# Tuning an antibody against a MIP18-like protein

The target is a MIP18 family-like domain-containing protein from Nanoarchaeota, or possibly one domain of it.

Target sequence: MRDLEDKVLNKLKEVIDPELGYDIVSLGEIEEIKVEDKKVYIKFLPTTPLCPFLPFIYSSIVQKMEELRLEAEVNIDYEGRWSIDRVDPEIRKKLNI

Starting antibody Fv: VH: QVQLQESGPGLVKPSETLSLTCTVSGFSLGLNVWHWVRQAPGKGLEWLGVILNEDFTHYNTPFTSRLTISVDTSKNQFSLKLSSVTAADTAVYYCARHEPGGLRHWGQGTLVTVSS VL: EIVLTQSPDFQSVTPKEKVTITCRASQSVDFFLHWYQQKPDQSPKLLIKHATNLHSGIPSRFSGSGSGTDFTLTINSLEAEDAATYYCQQRYYSPATFGQGTKLEIK

The two are predicted to dock like this:
């Protein structure tokens, strides 16, 4: 179970957010991952309130989970507030913000 | 080196469809984000819409019923169609490539005049 | 839709002056605010990304500051080639919008 969660997290690093140009994991857009049987539940926090790229990111997550033979259920957190403090420190340096 | 070049008719009659093509060299279309932006003579910039990976489009609100952005990967081109044009659609039309933080690569622009 | 209001609309400037252009957003756009320069009969050129980040190849006399609703583009020692129209753009809310532009001309 823990190994599969690590595989899920690593696979999600292949999903790039077009607005900031880095993967959704390094940008702190993944709030929760729960693997249960052949399903994965992912709580996603967008960097902006009305992201025009959200449908693309959603589809990319689903596709990457299918590569692991998992059925993804992605829950978008519309109530949370993304902030730069959630970004991986090394990626934050590259963004220079 | 990335180059974008707009092409299409410079004159379009009112009520007809404005159709433009952006030819891209230096990048494949499939993994990139492509925009159309226009500028009426003497006016500011107006964002029209975006296409991402051939599958996802998003249009500026006033244009949602009239605008179509599409891709032809075999020609490495993406296109704009704006239906039911009026004189208000007279503008220089730019295609542009998205990079994080901005539109880095722009075509040189093409003037489209809507006139009888 | 987010309205970006630039000030001034127009400014006649002297070389070597410090020039400040402001952009005010109708709602917070965090740091998702970008600046473009457009010279006559040319396409726009990206200057500043994410409010403060100078784009590669842009001279260091240009700088950006601000966050939230109030943003500033500064040219610390104006050069003649900086005569252009400057636009801010936000991409925090869809649709992406531009400010109305600020035209700088040499006196």
């Amino acid at each position: 179970m823990r190994d599969l969660e690590d595989k899920v997290l690593n696979k999600l690093k292949e999903v790039i957010d077009p607005e900031l140009g880095y993967d959704i994991v390094s940008l702190g857009e993944i709030e929760e991952i729960k693997v249960e049987d052949k399903k994965v539940y992912i709580k996603f926090l967008p960097t902006t309130p009305l992201c025009p790229f959200l449908p693309f990111i959603y589809s990319s997550i689903v596709q990457k989970m299918e590569e692991l033979r998992l059925e993804a259920e992605v829950n978008i957190d519309y109530e949370g507030r993304w902030s730069i403090d959630r970004v991986d420190p090394e990626i934050r340096k590259k963004l220079n913000i | 080196q990335v180059q974008l070049q707009e092409s299409g008719p410079g004159l379009v009659k009112p009520s007809e469809t404005l159709s433009l093509t952006c030819t891209v060299s230096g990048f494949s279309l499939g993994l990139n984000v492509w925009h159309w932006v226009r500028q009426a003579p003497g006016k500011g910039l107006e964002w029209l819409g975006v296409i991402l990976n051939e599958d996802f489009t998003h249009y500026n609100t006033p244009f949602t019923s009239r605008l179509t952005i599409s891709v032809d990967t075999s020609k490495n081109q993406f296109s704009l169609k704006l239906s039911s044009v009026t004189a208000a659609d007279t503008a220089v039309y730019y295609c542009a490539r998205h990079e994080p933080g901005g539109l880095r690569h722009w075509g040189q622009g093409t003037l489209v005049t809507v006139s009888s | 839709e987010i309205v970006l209001t630039q000030s001034p609309d127009f400014q006649s400037v002297t070389p070597k002056e410090k020039v400040t252009i402001t952009c005010r957003a109708s709602q917070s756009v965090d740091f998702f605010l970008h600046w473009y320069q457009q010279k006559p009969d040319q396409s726009p050129k990206l200057l500043i990304k994410h409010a403060t980040n100078l784009h590669s190849g842009i001279p260091s006399r240009f700088s950006g500051s601000g966050s939230g609703t109030d943003f500033t583009l500064t040219i610390n020692s104006l050069e003649a080639e900086d005569a252009a129209t400057y636009y801010c753009q936000q991409r925090y809310y869809s649709p992406a919008t531009f400010g109305q532009g600020t035209k700088l001309e040499i006196k």

The site spans target loops around P18–Y22 and T47–P52, the helical residues F53, P55 and F56, and a C-terminal patch including W82, I84 and L95–I97. It is largely hydrophobic, with an acidic residue at E19.

Antibody residues are marked HC (heavy chain) or LC (light chain) and numbered sequentially along each chain. A script chose the mutations, building each candidate on the best design so far, called the template. All structures and binding outcomes were predicted, with no experiments behind them.

## 1. LC R91N + LC Y92M

LC R91 formed a salt bridge with target E19. LC Y92 rested against target T48 and P49, its backbone hydrogen-bonded to T48. In the presence of R91N + Y92M, predicted binding appeared diminished, and the starting design remained the template.

The model could not place this candidate reliably. Losing the charge pair is a plausible cause, but the mutations' effects could not be separated.

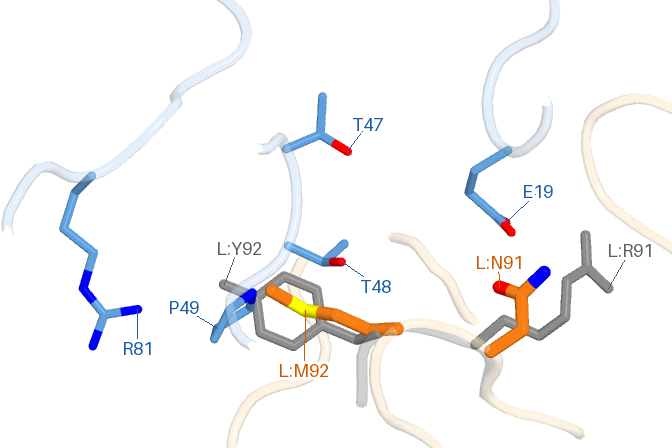
LC R91N + Y92M laid onto the earlier design's pose near target E19, T48 and P49, with old side chains gray, new ones orange and target residues blue. These views use one predicted model apiece and draw its polar contacts as dashes; some don't hold up in repeat predictions, and the text doesn't count them.

## 2. LC Y92W

This mutation enlarged the ring lying against target T48 and P49. Carrying LC Y92W, the antibody was predicted to be a weaker binder than the template and was set aside.

No dependable binding geometry emerged. Tryptophan may be too bulky beside this loop, though there were no contacts to confirm it.

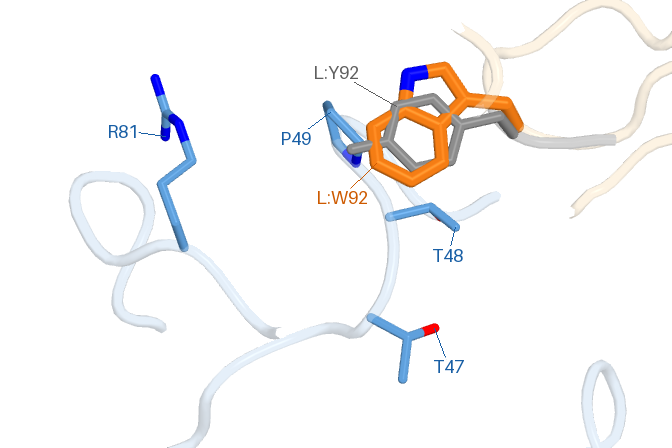
LC Y92W beside target T47, T48, P49 and R81.

## 3. HC F56W

HC F56, in CDR-H2, leaned on P55 and F56 of the target helix. With HC F56W, computed affinity rose sharply, and this candidate became the template.

The tryptophan kept those contacts and also reached target P52 and F53, while HC L31 picked up target P18. The broader ring probably covered more of this patch, whose prolines and phenylalanines make good partners for an aromatic face.

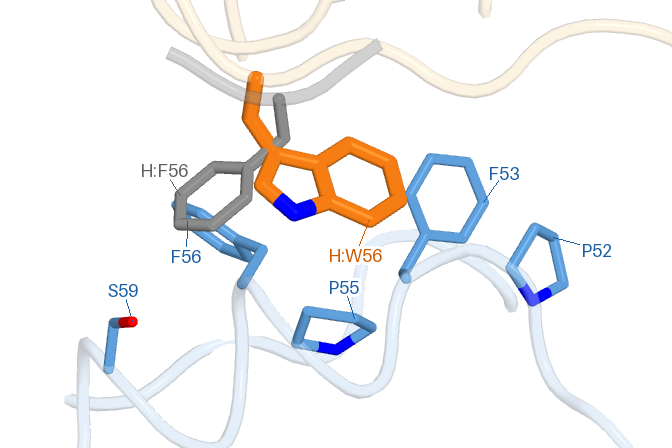
HC F56W with target P52, F53, P55 and F56.

## 4. HC H98L

HC H98, in CDR-H3, hydrogen-bonded to the backbone of target P18 and touched target F53. In the presence of H98L, modelled binding appeared greatly diminished, so the histidine stayed.

The resulting pose was uncertain. A leucine side chain cannot form hydrogen bonds, which suggests that hydrophobic contact alone was not enough here.

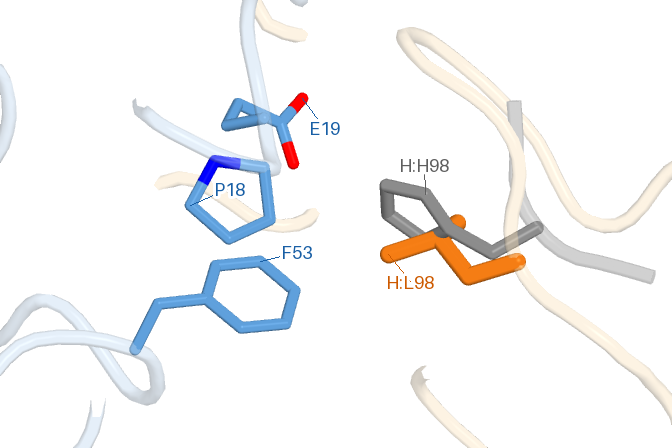
HC H98L near target P18, E19 and F53.

## 5. LC T52S + LC R91T

LC T52 only grazed target N96, whereas LC R91 held the salt bridge to target E19. Carrying T52S + R91T, the antibody was expected to bind far more weakly than the template, and neither mutation was kept.

LC S52 still grazed target N96. LC T91 and LC H50 hydrogen-bonded to target E19, but the salt bridge was gone. HC L52 also lost target P18 and F53, and HC W56 lost target F56. Neutral hydrogen bonds may have been a poor substitute for the charge pair, although this candidate did not isolate that change.

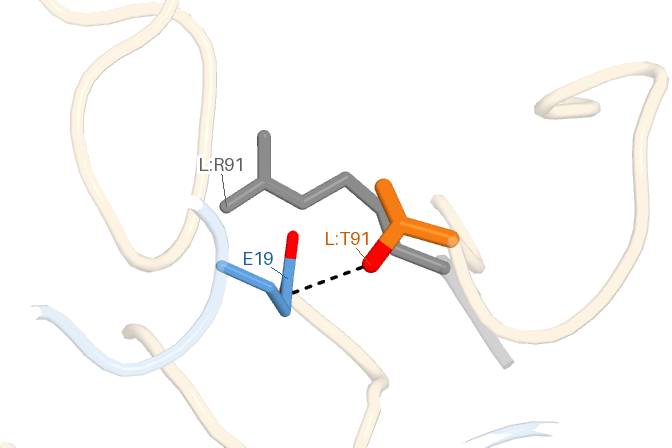
LC R91T and target E19.

## 6. LC Y92W

LC Y92W came up again, now on the template containing HC W56. The tyrosine still met target T48 and P49, with its backbone bonded to T48. With tryptophan there, predicted affinity fell steeply, and the template stood.

Again the complex could not be modelled with confidence. Better heavy-chain packing apparently did not make the larger ring acceptable.

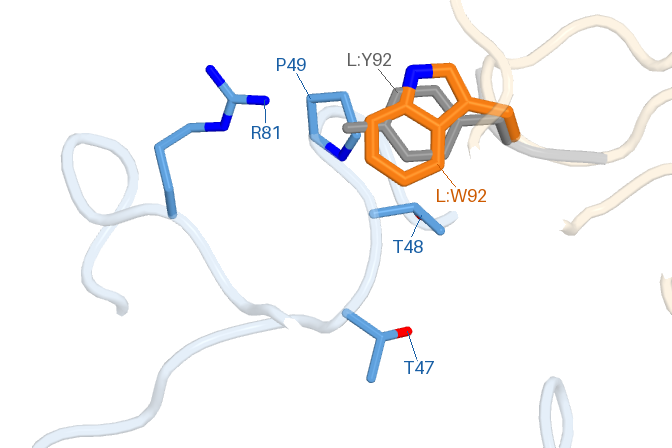
LC Y92W near target T47, T48, P49 and R81.

## 7. HC W56Y + LC Y92W

HC W56 covered target P52, F53, P55 and F56, and LC Y92 sat against target T48 and P49. In the presence of HC W56Y + LC Y92W, computed binding appeared much diminished, and the pair was dropped.

There was no trustworthy pose to inspect. Since LC Y92W alone had caused a large drop, the result said little about tyrosine at HC 56.

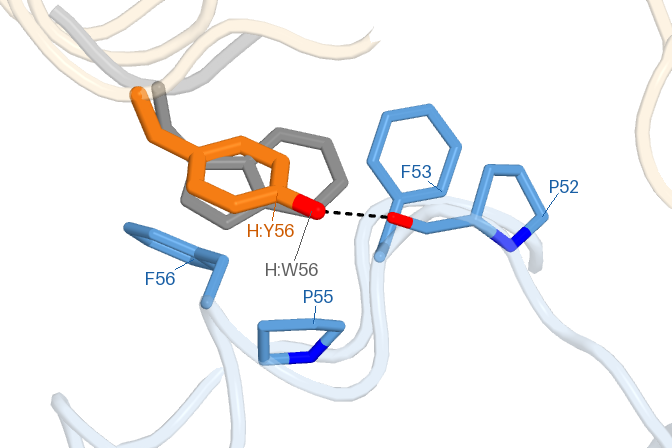
HC W56Y with target P52, F53, P55 and F56.

## 8. HC P100K

HC P100 lay against target L20 and G21, and the mutation exchanged its rigid ring for a long, charged side chain. Carrying P100K, the antibody was predicted to be a weaker binder, leaving the template unchanged.

The lysine kept target L20 but not G21. HC G101 gained a backbone-to-backbone hydrogen bond with target E19, while target P18 lost its contact with HC L31 and its hydrogen bond with HC H98. The rearrangement seemingly cost more than it returned.

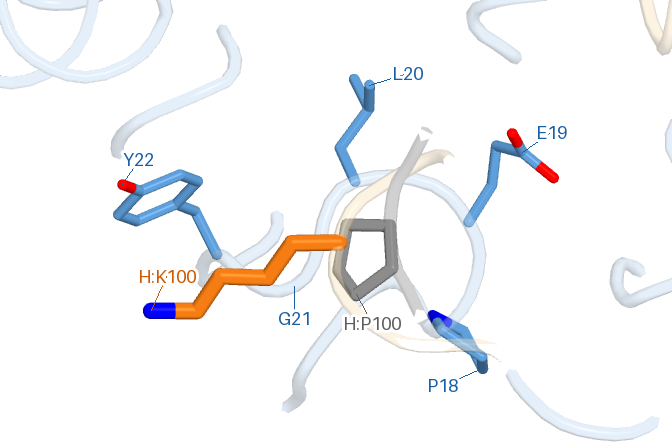
HC P100K along the target loop from P18 to Y22.

## 9. HC W56Y + HC P100K

In the template, HC W56 spanned target P52, F53, P55 and F56, and HC P100 touched target L20 and G21. With W56Y + P100K, predicted affinity rose, and both mutations entered the template.

HC Y56 hydrogen-bonded to the backbone of target P52 while packing against target F53, P55 and F56. HC K100 met target L20 and Y22. HC H98 moved its hydrogen bond from the backbone of target P18 to that of E19 and packed against that residue, which also gained a backbone bond with HC G101. HC L31 lost target P18, and LC F32 lost target E19.

Candidate 8 differed only in having tryptophan at HC 56, so tyrosine was favored alongside HC K100, perhaps for combining a ring with a hydrogen bond donor. Whether W56Y would help alone was not tested.

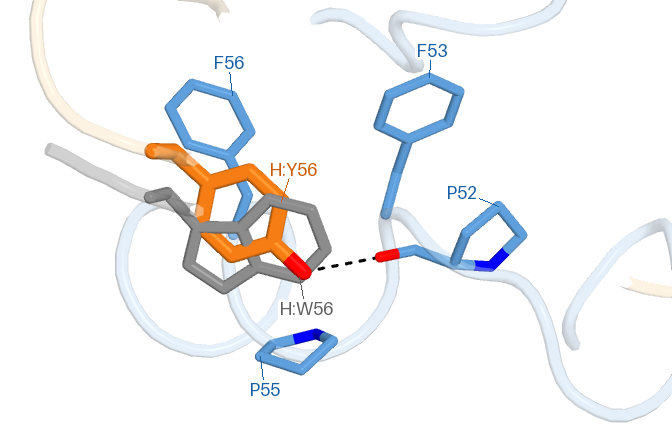
HC W56Y beside target P52, F53, P55 and F56.

## 10. HC L52V

HC L52 sat among target P18, F53 and F56, and valine shortened it by a carbon. In the presence of L52V, modelled binding appeared enhanced, making this the new template.

Valine kept the same partners, and HC L31 now settled against target I16, P18 and F56. HC N53 lost target F56, and HC K100 lost target L20. The smaller side chain probably made room for CDR-H1 to approach the hydrophobic surface.

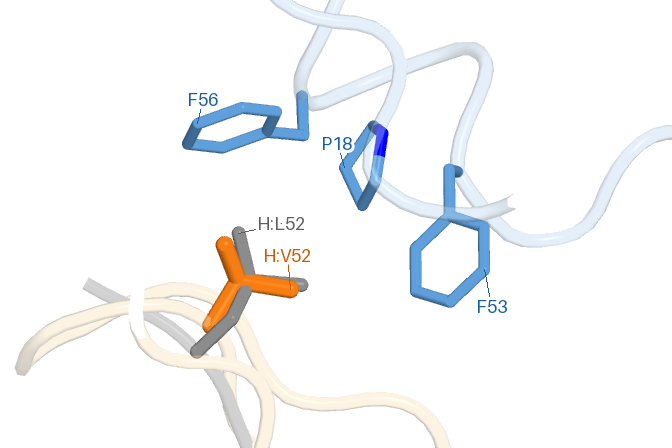
HC L52V among target P18, F53 and F56.

## 11. HC Y56R

HC Y56 bonded to the backbone of target P52 and lay over target F53, P55 and F56. Carrying Y56R, the antibody was expected to be a far weaker binder than the template, so tyrosine was retained.

The prediction gave no reliable arrangement. Arginine can donate hydrogen bonds, but its charge and flexibility likely suit this nonpolar patch poorly.

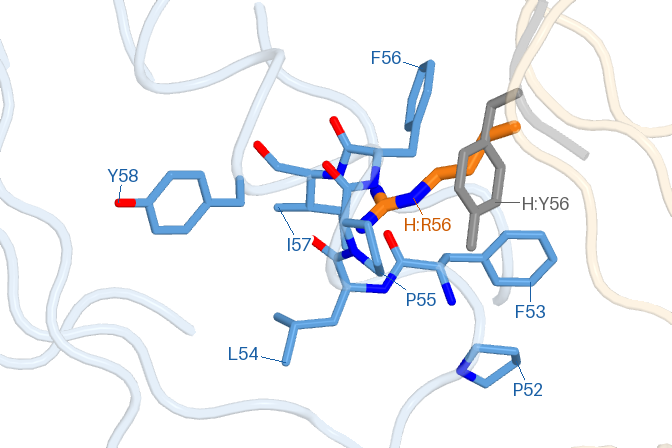
HC Y56R laid onto the earlier design's pose near target P52, F53, P55 and F56.

## 12. HC K100I

HC K100 rested on target Y22. With the shorter, branched side chain of K100I, computed affinity fell sharply, and the lysine stayed.

Isoleucine only brushed target E19, L20, Y22 and L95. It may have lacked both lysine's reach and the loop shape that had let proline pack here.

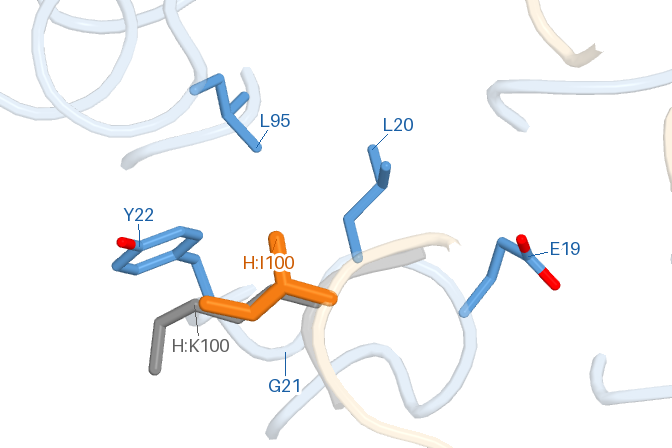
HC K100I near target E19, L20, Y22 and L95.

## 13. HC V52I

HC V52 contacted target P18, F53 and F56, and isoleucine added back a carbon. In the presence of V52I, predicted binding appeared diminished, and the template kept valine.

Isoleucine touched the same residues, but HC V33, HC Y56 and HC H98 all lost contact with target F53. The extra bulk probably held that ring away from its other partners.

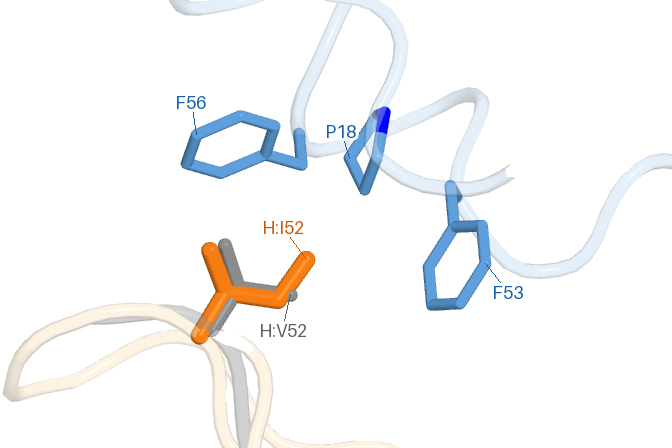
HC V52I among target P18, F53 and F56.

## 14. HC Y56D + LC Y93I

HC Y56 covered target F53, P55 and F56 and bonded to the target P52 backbone, while LC Y93 touched target P49. Carrying HC Y56D + LC Y93I, the antibody was modelled as a much weaker binder, and both mutations were discarded.

The aspartate retained only target F56, whereas LC I93 still met target P49. LC F32 regained target E19, and LC Y92 recovered a backbone hydrogen bond to target T48. The contacts point to the missing ring at HC 56, but neither mutation was tried alone.

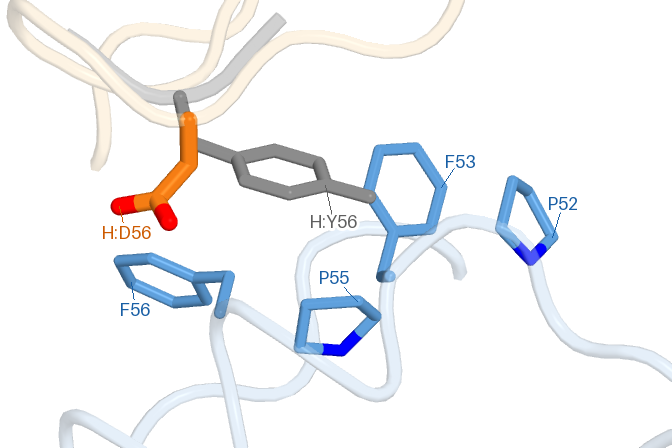
HC Y56D with target P52, F53, P55 and F56.

## 15. HC V52W

This mutation put a large aromatic where HC V52 nestled against target P18, F53 and F56. With V52W, expected affinity dropped steeply, and the template was unchanged.

Tryptophan touched target F53, P55 and F56 but not P18, and HC L31 lost target I16, P18 and F56. LC F32 gained target E19 and L20, and LC H50 bonded to the target E19 backbone, evidently without compensating. The big ring likely crowded out CDR-H1.

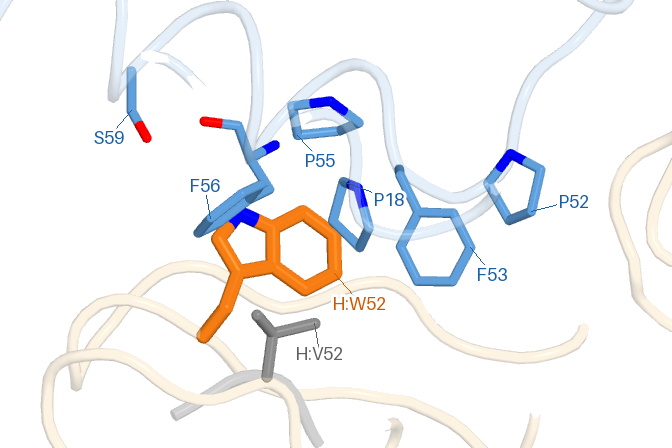
HC V52W near target P18, F53, P55 and F56.

## 16. HC L31I

HC L31, in CDR-H1, lay against target I16, P18 and F56. In the presence of L31I, computed binding appeared essentially unaffected, and the template kept leucine.

Isoleucine reached the same target residues. This spot seems to tolerate different branching in a hydrophobic side chain of the same size.

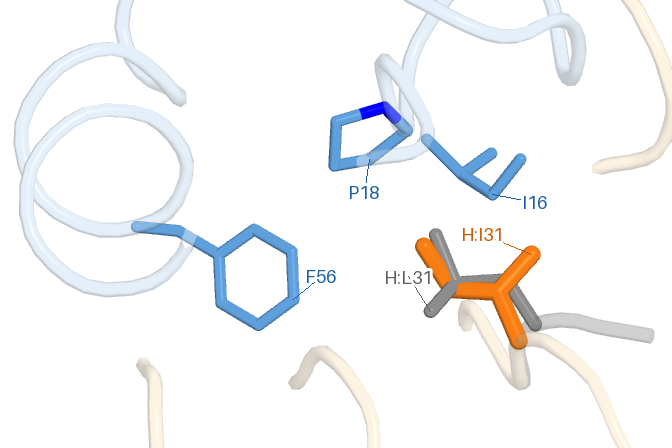
HC L31I with target I16, P18 and F56.

## 17. LC R91N

LC R91 still packed against target E19 and formed a salt bridge with it. Carrying R91N alone, the antibody was predicted to be a far weaker binder, so arginine remained.

Asparagine made a hydrogen bond to target E19 instead. HC K100 gained a hydrogen bond to target Y22, and HC H98 lost target F53. Together with candidates 1 and 5, this suggests that a short, neutral side chain cannot replace arginine's charge and reach.

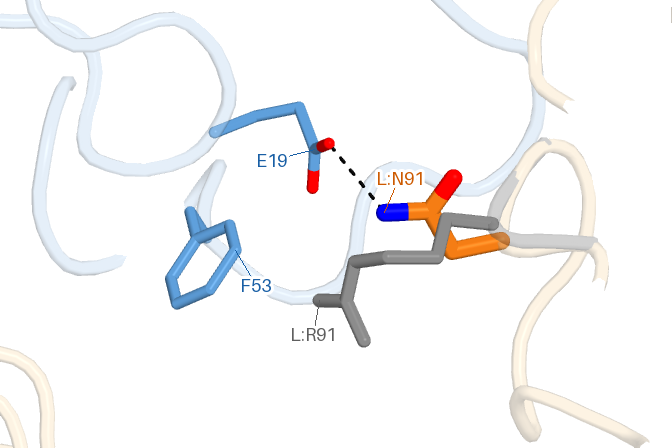
LC R91N near target E19 and F53.

## 18. LC T52S

LC T52 sat at the rim, only just reaching target N96. With T52S, predicted affinity held about steady, and the template stayed as it was.

Serine made the same glancing contact, so the lost methyl group probably mattered little. That also points to LC R91T as the likely cause of the drop in candidate 5.

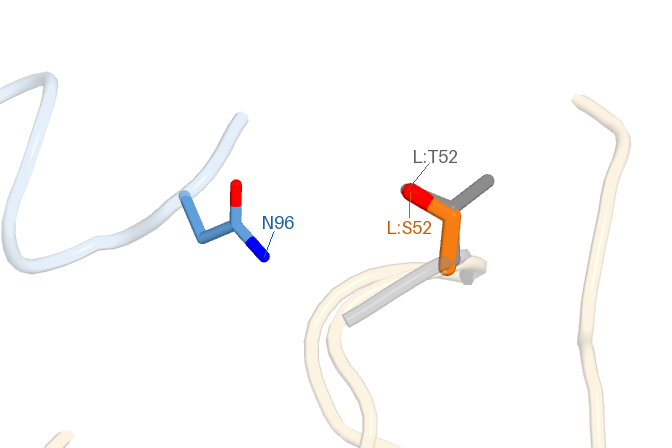
LC T52S beside target N96.

## The resulting design

The best design was candidate 10, which carried HC L52V + HC F56Y + HC P100K relative to the start. Its predicted binding was far better than the starting antibody's, and its interface was modelled with confidence.

Final sequence: VH: QVQLQESGPGLVKPSETLSLTCTVSGFSLGLNVWHWVRQAPGKGLEWLGVIVNEDYTHYNTPFTSRLTISVDTSKNQFSLKLSSVTAADTAVYYCARHEKGGLRHWGQGTLVTVSS VL: EIVLTQSPDFQSVTPKEKVTITCRASQSVDFFLHWYQQKPDQSPKLLIKHATNLHSGIPSRFSGSGSGTDFTLTINSLEAEDAATYYCQQRYYSPATFGQGTKLEIK

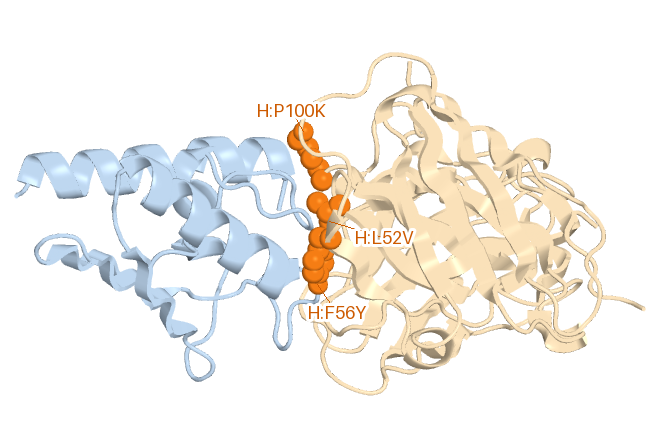
The whole final complex, with the target pale blue, the antibody pale orange and side chains that differ from the start as orange spheres.

## What this target wants from a binder

The predictions favor an aromatic ring at HC 56, over target F53, P55 and F56. Tryptophan improved on phenylalanine, and tyrosine, which bonded to the target P52 backbone, did better still when paired with HC K100. That lysine reached target Y22 but was unfavorable alongside HC W56, so the two positions are best chosen together. Nearby, the models prefer a small valine at HC 52, with leucine or isoleucine at HC 31 to cover target I16, P18 and F56.

Around target E19, they favor arginine at LC 91 for the salt bridge and histidine at HC 98 for a hydrogen bond to the target backbone. Tyrosine is preferred to tryptophan at LC 92, against target T48 and P49. LC F31, F32 and N53 contacted the target's C-terminal patch but were never varied, while LC 52 accepted threonine or serine.

The predictions argue against extra bulk at HC 52 or LC 92, a charged side chain at HC 56, leucine at HC 98, isoleucine at HC 100, and a short, neutral replacement for LC R91.